# Designing a minibinder against a FimD/PapC C-terminal domain

A phenylalanine on one of the target's strands sits in the middle of this site, with aliphatic side chains around it and an arginine close by. The target is a FimD/PapC C-terminal domain-containing protein from Enterobacteriaceae, and the binder has 94 residues.

Target: MAPYAGAIVKVKYNTQTGVPVLISARWKGEPVPFGADVSSEKGNYIAIVGQAGQIFVRLEPGTHILKLKAGNQGECKMKVIVSEEDSAINMKKEALECY

Starting binder: NEEEEEDIKILKKLVKKIKKELEKYFPGAEFFINARKKKGTYIFKIFIVDKKTNKVLDELIFKSSSDDENVYKEVVKELKKKYKDKDLKVRALQ

Structure prediction before any mutation:
């Protein structure tokens, strides 16, 4: 019997580590569209683009290639560099161009 | 496509409403809410951030297969449950 509509608060997100990064992503001179899919360089689905092209993710130090797919509008890539020093800040803010 | 555009309109409306609810518990904070609907399931990823320090105050993930009217009610119920004591403790300290 499953009329139960469960909202799962705090499901397993504390297994995700890394520096919190807020990315304001632009593509072709405009914010990346709301709802665009964000995947890792391995192809794993990791995030959704919010309003104003904003993406909030946790990333380990290193160079990351993220793939943004905007439905029928196509896709683009975005390079995010996280330094070891970024681990000492609360949140890294980036304004990046998707290409 | 038309179904994807309608889903995005609904998601934007829900995000705006959820932000207003969060302001009750975290006045002056900044809220980053990324949302998706896939095969009838809503997913919201919420980061609550202190504007002055950029410190992440909390992180939440909601998943619900309810329709759009009930999804908001479910989110509000869980937020009230989680942050009930925070609001009372803030007032007691003043």
């Amino acid at each position: 019997m499953a009329p139960y509509a469960g909202a799962i608060v705090k499901v397993k997100y504390n297994t995700q580590t890394g520096v919190p990064v807020l990315i304001s992503a632009r593509w072709k001179g405009e914010p990346v569209p709301f709802g665009a899919d964000v995947s890792s360089e391995k192809g794993n689905y990791i995030a959704i683009v919010g309003q104003a092209g904003q993406i909030f993710v946790r990333l380990e130090p290193g160079t990351h290639i993220l793939k943004l797919k905007a439905g029928n509008q196509g896709e683009c890539k975005m390079k995010v560099i996280v330094s070891e020093e970024d681990s000492a800040i609360n949140m890294k803010k980036e304004a990046l161009e998707c290409y | 496509n038309e179904e994807e555009e309608e889903d995005i309109k609904i998601l934007k409306k829900l995000v705006k409403k959820i932000k207003k609810e969060l302001e009750k518990y975290f006045p002056g904070a900044e809220f980053f809410i990324n949302a998706r609907k896939k095969k009838g399931t809503y997913i919201f990823k919420i980061f609550i951030v202190d504007k002055k320090t950029n410190k992440v105050l909390d992180e939440l993930i909601f998943k619900s297969s309810s329709d759009d009217e009930n999804v908001y009610k479910e989110v509000v119920k869980e937020l009230k449950k989680k942050y009930k004591d925070k609001d009372l403790k803030v007032r007691a300290l003043q």

That phenylalanine is Phe56. The binder's strands lie across it, while the binder's first helix leans on a target loop at Phe34. All structures and outcomes here come from computational prediction, with no experimental check. Each mutant is built on the baseline, meaning the best design so far, and compared with it.

## The strands facing the target's sheet

In F32H/A35I, the binder's Phe32 starts out against target Leu22, Gln54 and Phe56, while Ala35 grazes target Ile48. The pair is predicted to be deleterious. The binder shifts, His32 keeps only Phe56, and Ile35 still just grazes Ile48. A smaller, more polar ring probably covers this greasy patch less well, though either swap could be responsible.

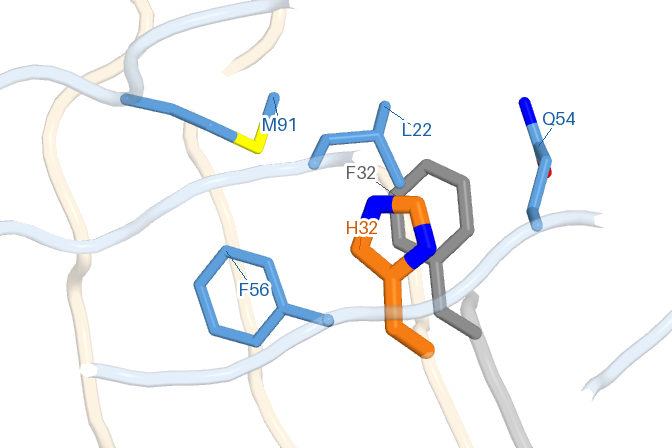
F32H beside target Leu22, Gln54, Phe56 and Met91, with the old side chain gray, the new one orange and target residues blue. Throughout, dashed lines are the polar contacts of just the one model drawn; the text follows the consensus of the predictions, so the two can differ.

K45V/L60D replaces a binder lysine that brushes target Gln16 and Ile46, and a leucine with no lasting contact. It is predicted to be neutral, so the baseline stays. Asp60 forms a salt bridge with target Lys10, but the pose moves and binder Arg36 leaves target Tyr45. Gains and losses may cancel.

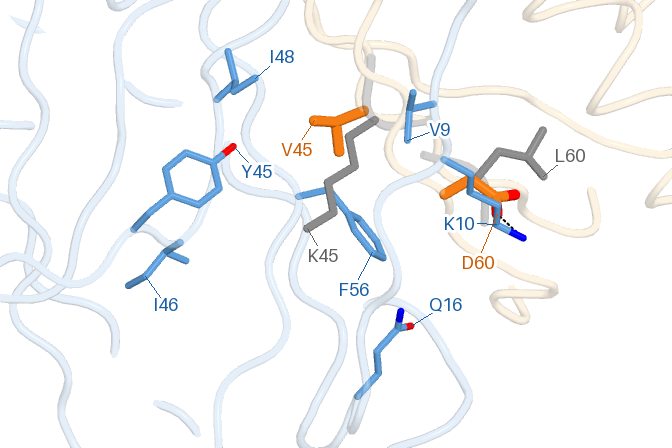
K45V/L60D with target residues including Lys10, Gln16, Tyr45, Ile46 and Ile48.

I61Q changes a third-strand residue in light contact with target Ile8 through Val11. The swap is predicted to be harmless, but no improvement. Gln61 makes a backbone hydrogen bond with target Lys12, which needs no particular side chain.

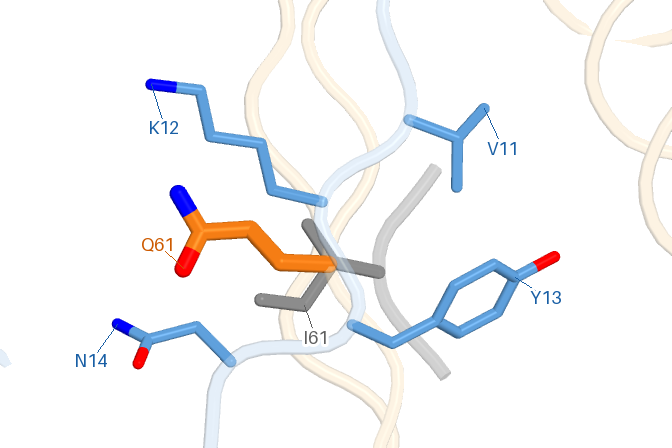
I61Q next to target Val11, Lys12, Tyr13 and Asn14.

R36M/E59W removes two binder charges: Arg36, which lies against target Tyr45 and Ile48, and Glu59, which forms a salt bridge with target Arg58. This mutant is computed to be strongly unfavorable. The complex has no reliable placement, so new contacts cannot be read. Losing the salt bridge is one plausible cause, and losing the arginine is another.

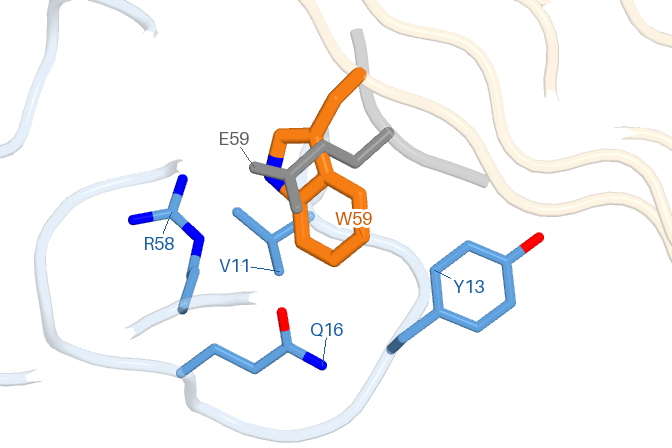
E59W near target Val11, Tyr13, Gln16 and Arg58.

R36G/L60F takes the same arginine off target Tyr45 and Ile48 and changes the uninvolved Leu60. Predicted binding is weaker. Gly36 hardly reaches Ile48, Phe60 meets target Lys10, and in the shifted pose binder Val49 and Asn54 lose their packing against target Met91. Glycine offers no side chain and tends to destabilize strands, which may outweigh the new contact.

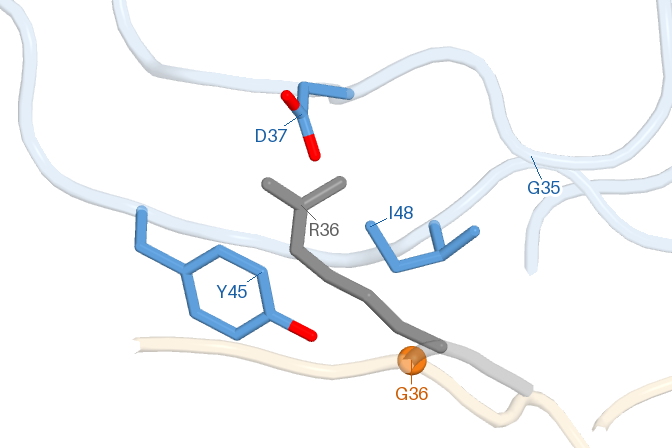
R36G with target Gly35, Asp37, Tyr45 and Ile48.

With S64K/E74L, the binder gives up a serine with no steady contact and a glutamate that skims target Ala7. The predicted effect is neutral. Lys64 only brushes target Ala7 and Ile8, and Leu74 makes no lasting contact, so both seem peripheral.

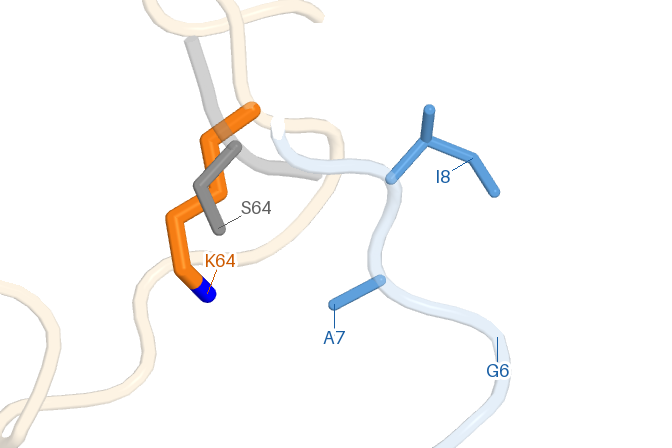
S64K near target Gly6, Ala7 and Ile8.

F32P/N34Y alters the first strand, where Phe32 covers target Leu22, Gln54 and Phe56, and Asn34 rests on target Ile48. It is predicted to be severely harmful, and no dependable binding mode emerges. Proline removes both the ring and a backbone NH that strands use for pairing, while tyrosine may crowd the interface.

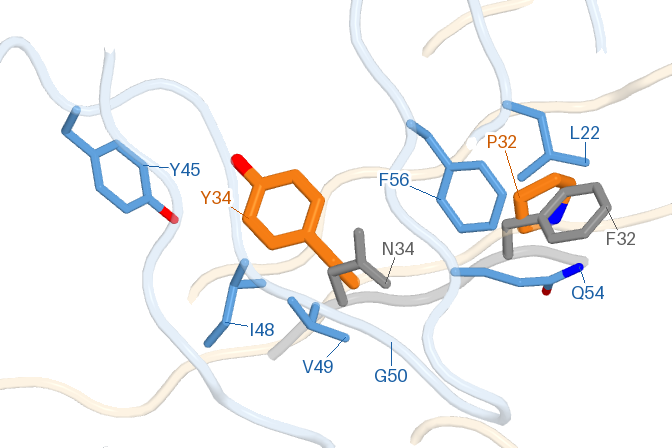
F32P/N34Y with target residues including Leu22, Ile48, Gln54 and Phe56.

## The third strand, its loop and the helix side

E59H/I61V swaps the binder's partner for target Arg58 and trims the isoleucine that skims target Ile8 through Val11. The mutant is predicted to bind far more weakly, with its position on the target left uncertain. Since glutamine is tolerated at 61, the lost negative charge at 59 is the likelier cause, though it is not isolated.

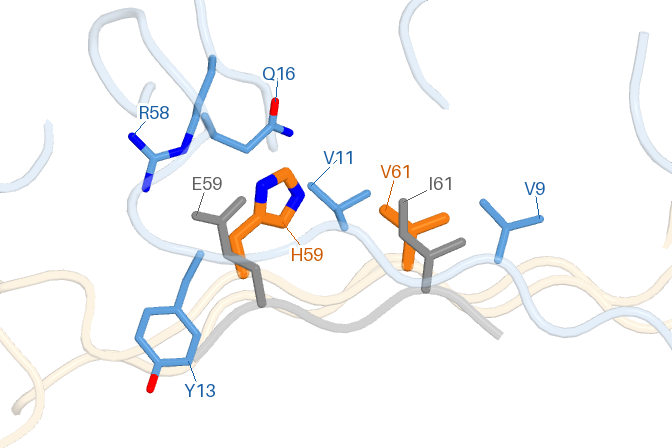
E59H/I61V near target Val9, Val11, Tyr13, Gln16 and Arg58.

S66A changes a binder loop residue that has no steady contact with the target. It is predicted to be beneficial and becomes the baseline. Ala66 makes no lasting contact either, but binder Asn34 now meets target Gly50, Ile61 forms a backbone hydrogen bond with target Val11, and Phe62 lies against target Lys10. The effect looks indirect, perhaps through the loop's shape.

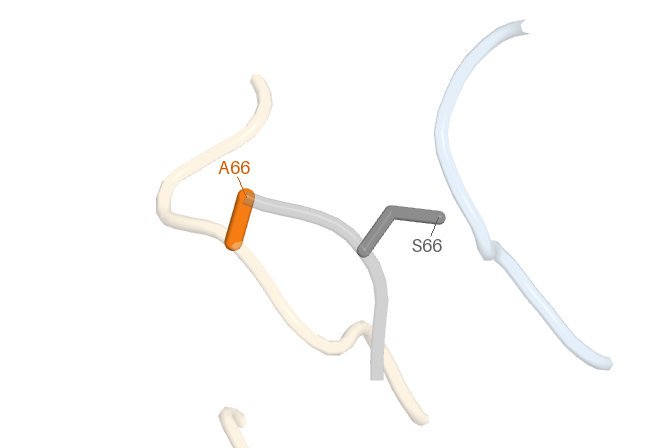
S66A, with the old binder laid onto the new pose and no target residue close enough to draw.

In E4L/A35S, binder Glu4 begins by grazing target Asn72, and Ala35 by grazing target Phe34, Gly35 and Ile48. The result is computed to be unfavorable. Leu4 has no steady partner and Ser35 remains marginal. Nearby, binder Asn34 trades target Gly50 for Phe56, and Lys45 loses a hydrogen bond to target Ile46. These changes give no clear explanation.

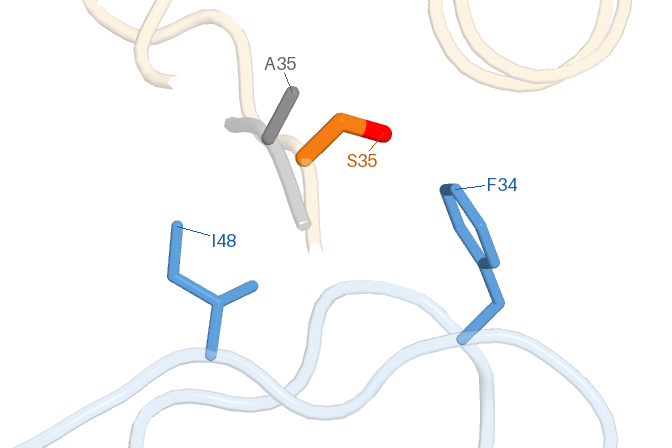
A35S beside target Phe34 and Ile48.

A35F/S65M enlarges that same lightly touching alanine and replaces Ser65, whose backbone hydrogen-bonds with target Ala7. Weaker binding is predicted. Phe35 only brushes target Phe34, Met65 loses the Ala7 contact, and the displaced binder's Ile61 lets go of target Val11. Position 35 may have little room for anything larger than alanine, but it never changes alone.

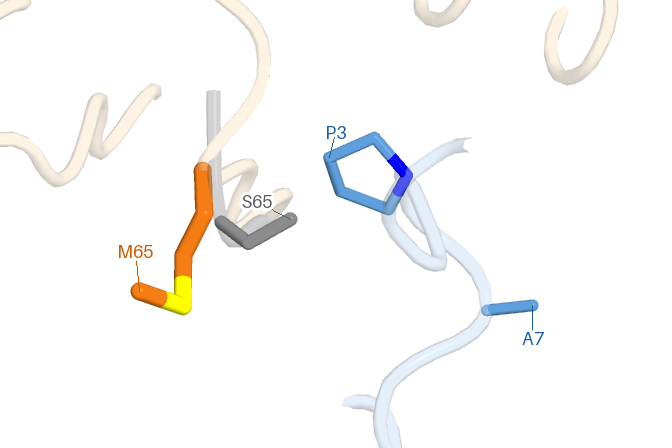
S65M near target Pro3 and Ala7.

## The central patch and the strand beside it

N34E/F47W changes two central binder residues. Asn34 touches target Ile48 and Gly50 and hydrogen-bonds to the backbone of Ile48 and Gln54, while Phe47 touches only target Phe56. The mutant is predicted to bind more tightly, and both swaps are carried forward.

In the adjusted pose, Trp47 spans target Pro20, Phe56, Val57, Arg58 and Met91. Glu34 hydrogen-bonds to target Tyr45 and the Ile48 backbone, and lies against Ala47, Ile48 and Phe56. Binder Val15 also reaches target Phe34 and Gln51. The larger indole probably fills spare space while the longer glutamate reaches a new polar partner, but their shares cannot be separated.

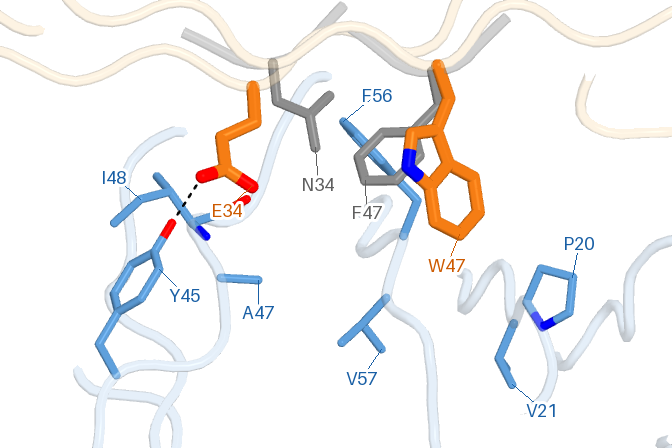
N34E/F47W with target residues including Pro20, Tyr45, Ala47, Ile48, Phe56 and Val57.

F32M/R36F replaces binder Phe32, now touching target Leu22, Gln54, Phe56 and Met91, and Arg36, still on target Tyr45 and Ile48. The prediction is deleterious. Met32 keeps only Leu22 and Phe56, Phe36 keeps only Ile48, and a shift pulls binder Val15 away from the target. Both replacements cover less of the site, suggesting that hydrophobicity alone is not enough.

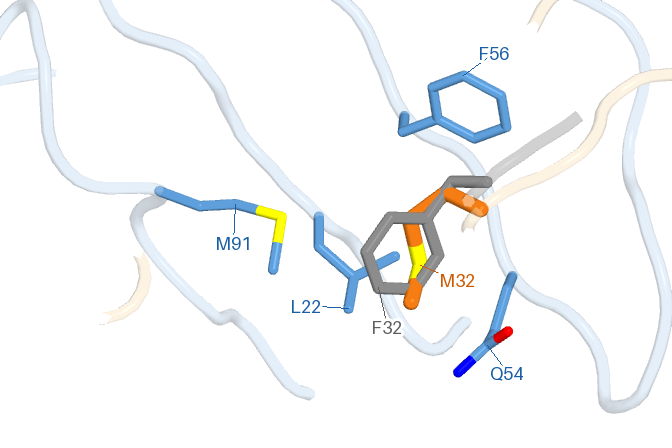
F32M beside target Leu22, Gln54, Phe56 and Met91.

K45Y/I61E changes binder Lys45, which now lies along target Phe56 and hydrogen-bonds to its backbone, and Ile61, whose backbone pairs with target Val11. It is computed to be highly unfavorable, leaving no trustworthy pose. Valine at 45 and glutamine at 61 are tolerated on the starting design, so the trouble may be tyrosine's bulk, the new charge, or a greater reliance on lysine in this pose.

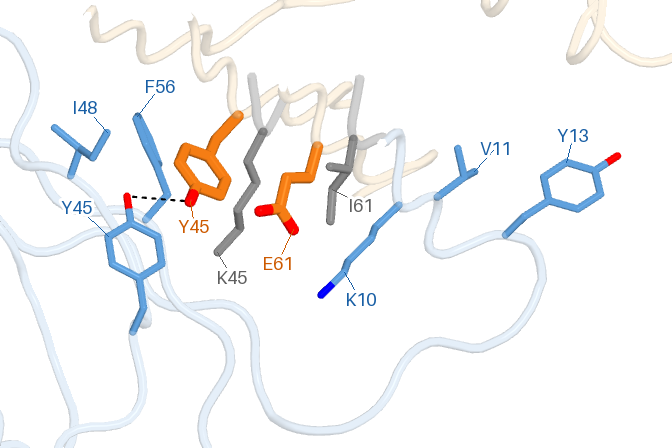
K45Y/I61E with target Lys10, Val11, Tyr13, Tyr45, Ile48 and Phe56.

F32W/F62V swaps two binder phenylalanines, the first on target Leu22, Gln54, Phe56 and Met91, and the second on target Ile8 and Lys10. This is predicted to be harmful. Trp32 keeps the same partners, and Val62 touches target Val11 instead. Tryptophan might fit less comfortably, but the contacts do not settle the cause.

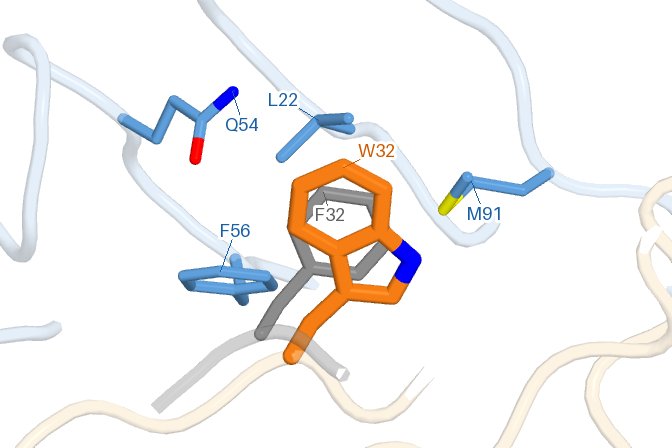
F32W beside target Leu22, Gln54, Phe56 and Met91.

F62I/S65K also takes binder Phe62 off target Ile8 and Lys10, and replaces the serine whose backbone bonds to target Ala7. The combination is predicted to be helpful and joins the baseline. Ile62 has no steady contact, Lys65 only skims target Gly6 and Ala7, and binder Lys19 gains a hydrogen bond to target Gln51. The local contacts do not explain the gain, although they suggest that a ring at 62 is dispensable.

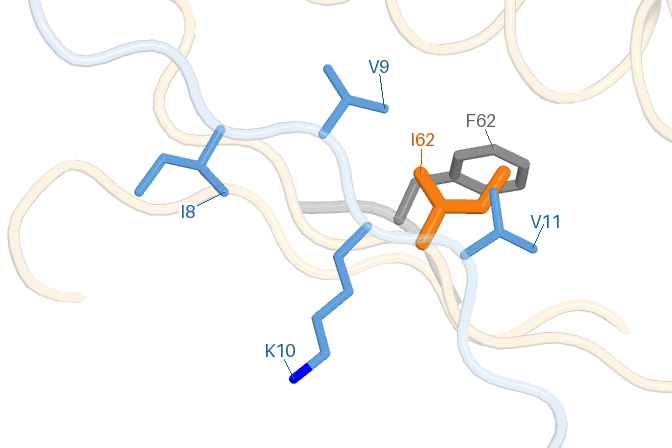
F62I near target Ile8, Val9, Lys10 and Val11.

## The helix against the target's Phe34 loop

E4R/K12E reverses two charges on the binder's first helix, where Glu4 has no steady contact and Lys12 rests against target Phe34. It is predicted to be neutral and is not kept. Arg4 forms a salt bridge with target Asp37 and a hydrogen bond to the Gly35 backbone, while Glu12 stays on Phe34. Exposed polar contacts compete with water, which may be why these add little.

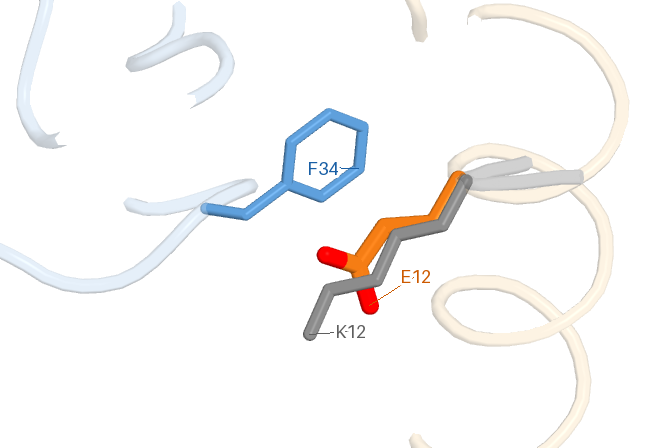
K12E beside target Phe34.

K12V changes only the binder lysine lying on target Phe34. This mutant is predicted to bind more weakly, although Val12 keeps that contact and binder Lys63 gains a backbone hydrogen bond with target Val9. Valine's branching suits a helix less well than lysine or glutamate, which could account for the difference.

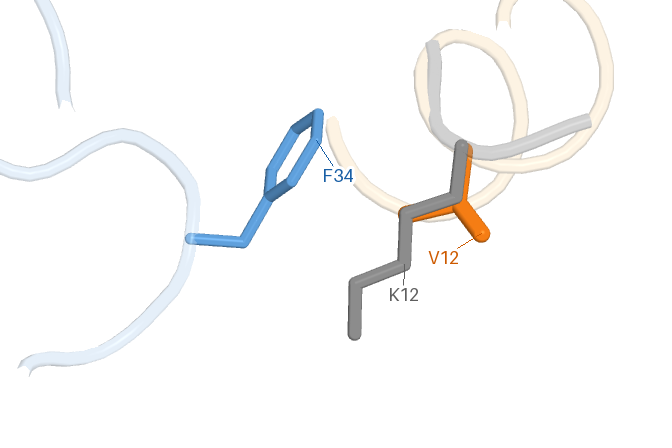
K12V beside target Phe34.

## What the target wants from a binder

The best design carries N34E/F47W/F62I/S65K/S66A. It is predicted to bind far more tightly than the starting binder, with a confidently modelled interface.

Final binder: NEEEEEDIKILKKLVKKIKKELEKYFPGAEFFIEARKKKGTYIFKIWIVDKKTNKVLDELIIKSKADDENVYKEVVKELKKKYKDKDLKVRALQ

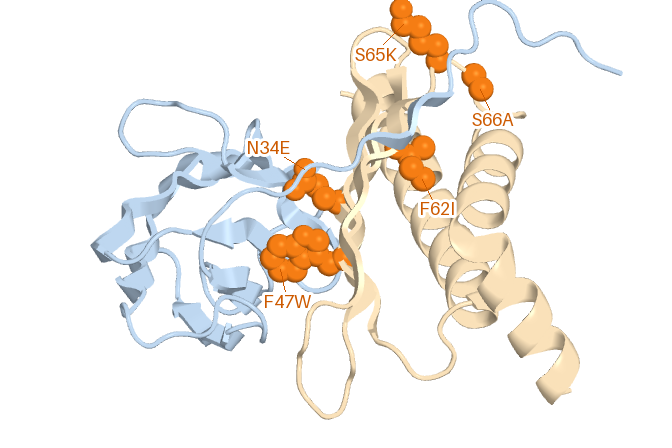
The whole final complex, with the target pale blue, the binder pale orange and side chains that differ from the start as orange spheres.

The predictions favor aromatic cover around target Phe56, with binder Phe32 toward Leu22 and Trp47 toward Pro20 and Met91. Around that core they favor long side chains with polar tips: Glu34 and Arg36 at target Tyr45 and Ile48, Lys45 at the Phe56 backbone, and Glu59 opposite Arg58. All of these preferences come from paired swaps, so individual contributions remain uncertain.

On one flank, binder Ile8, Leu11, Lys12 and Val15 surround target Phe34, and Lys19 bonds to Gln51. Position 12 appears to want a long, helix-friendly side chain, with either charge tolerated. On the other flank, binder Val49 and the loop from Thr53 to Val56 meet target Ile89 through Met91, partly by backbone hydrogen bonds. Alanine is favored over serine at binder position 66.

The predictions argue against replacing binder Phe32, Ala35, Arg36 or Glu59, and against valine at 12. They also give little reason to chase extra salt bridges at the rim, since the mutants that add one come out about level with their baseline.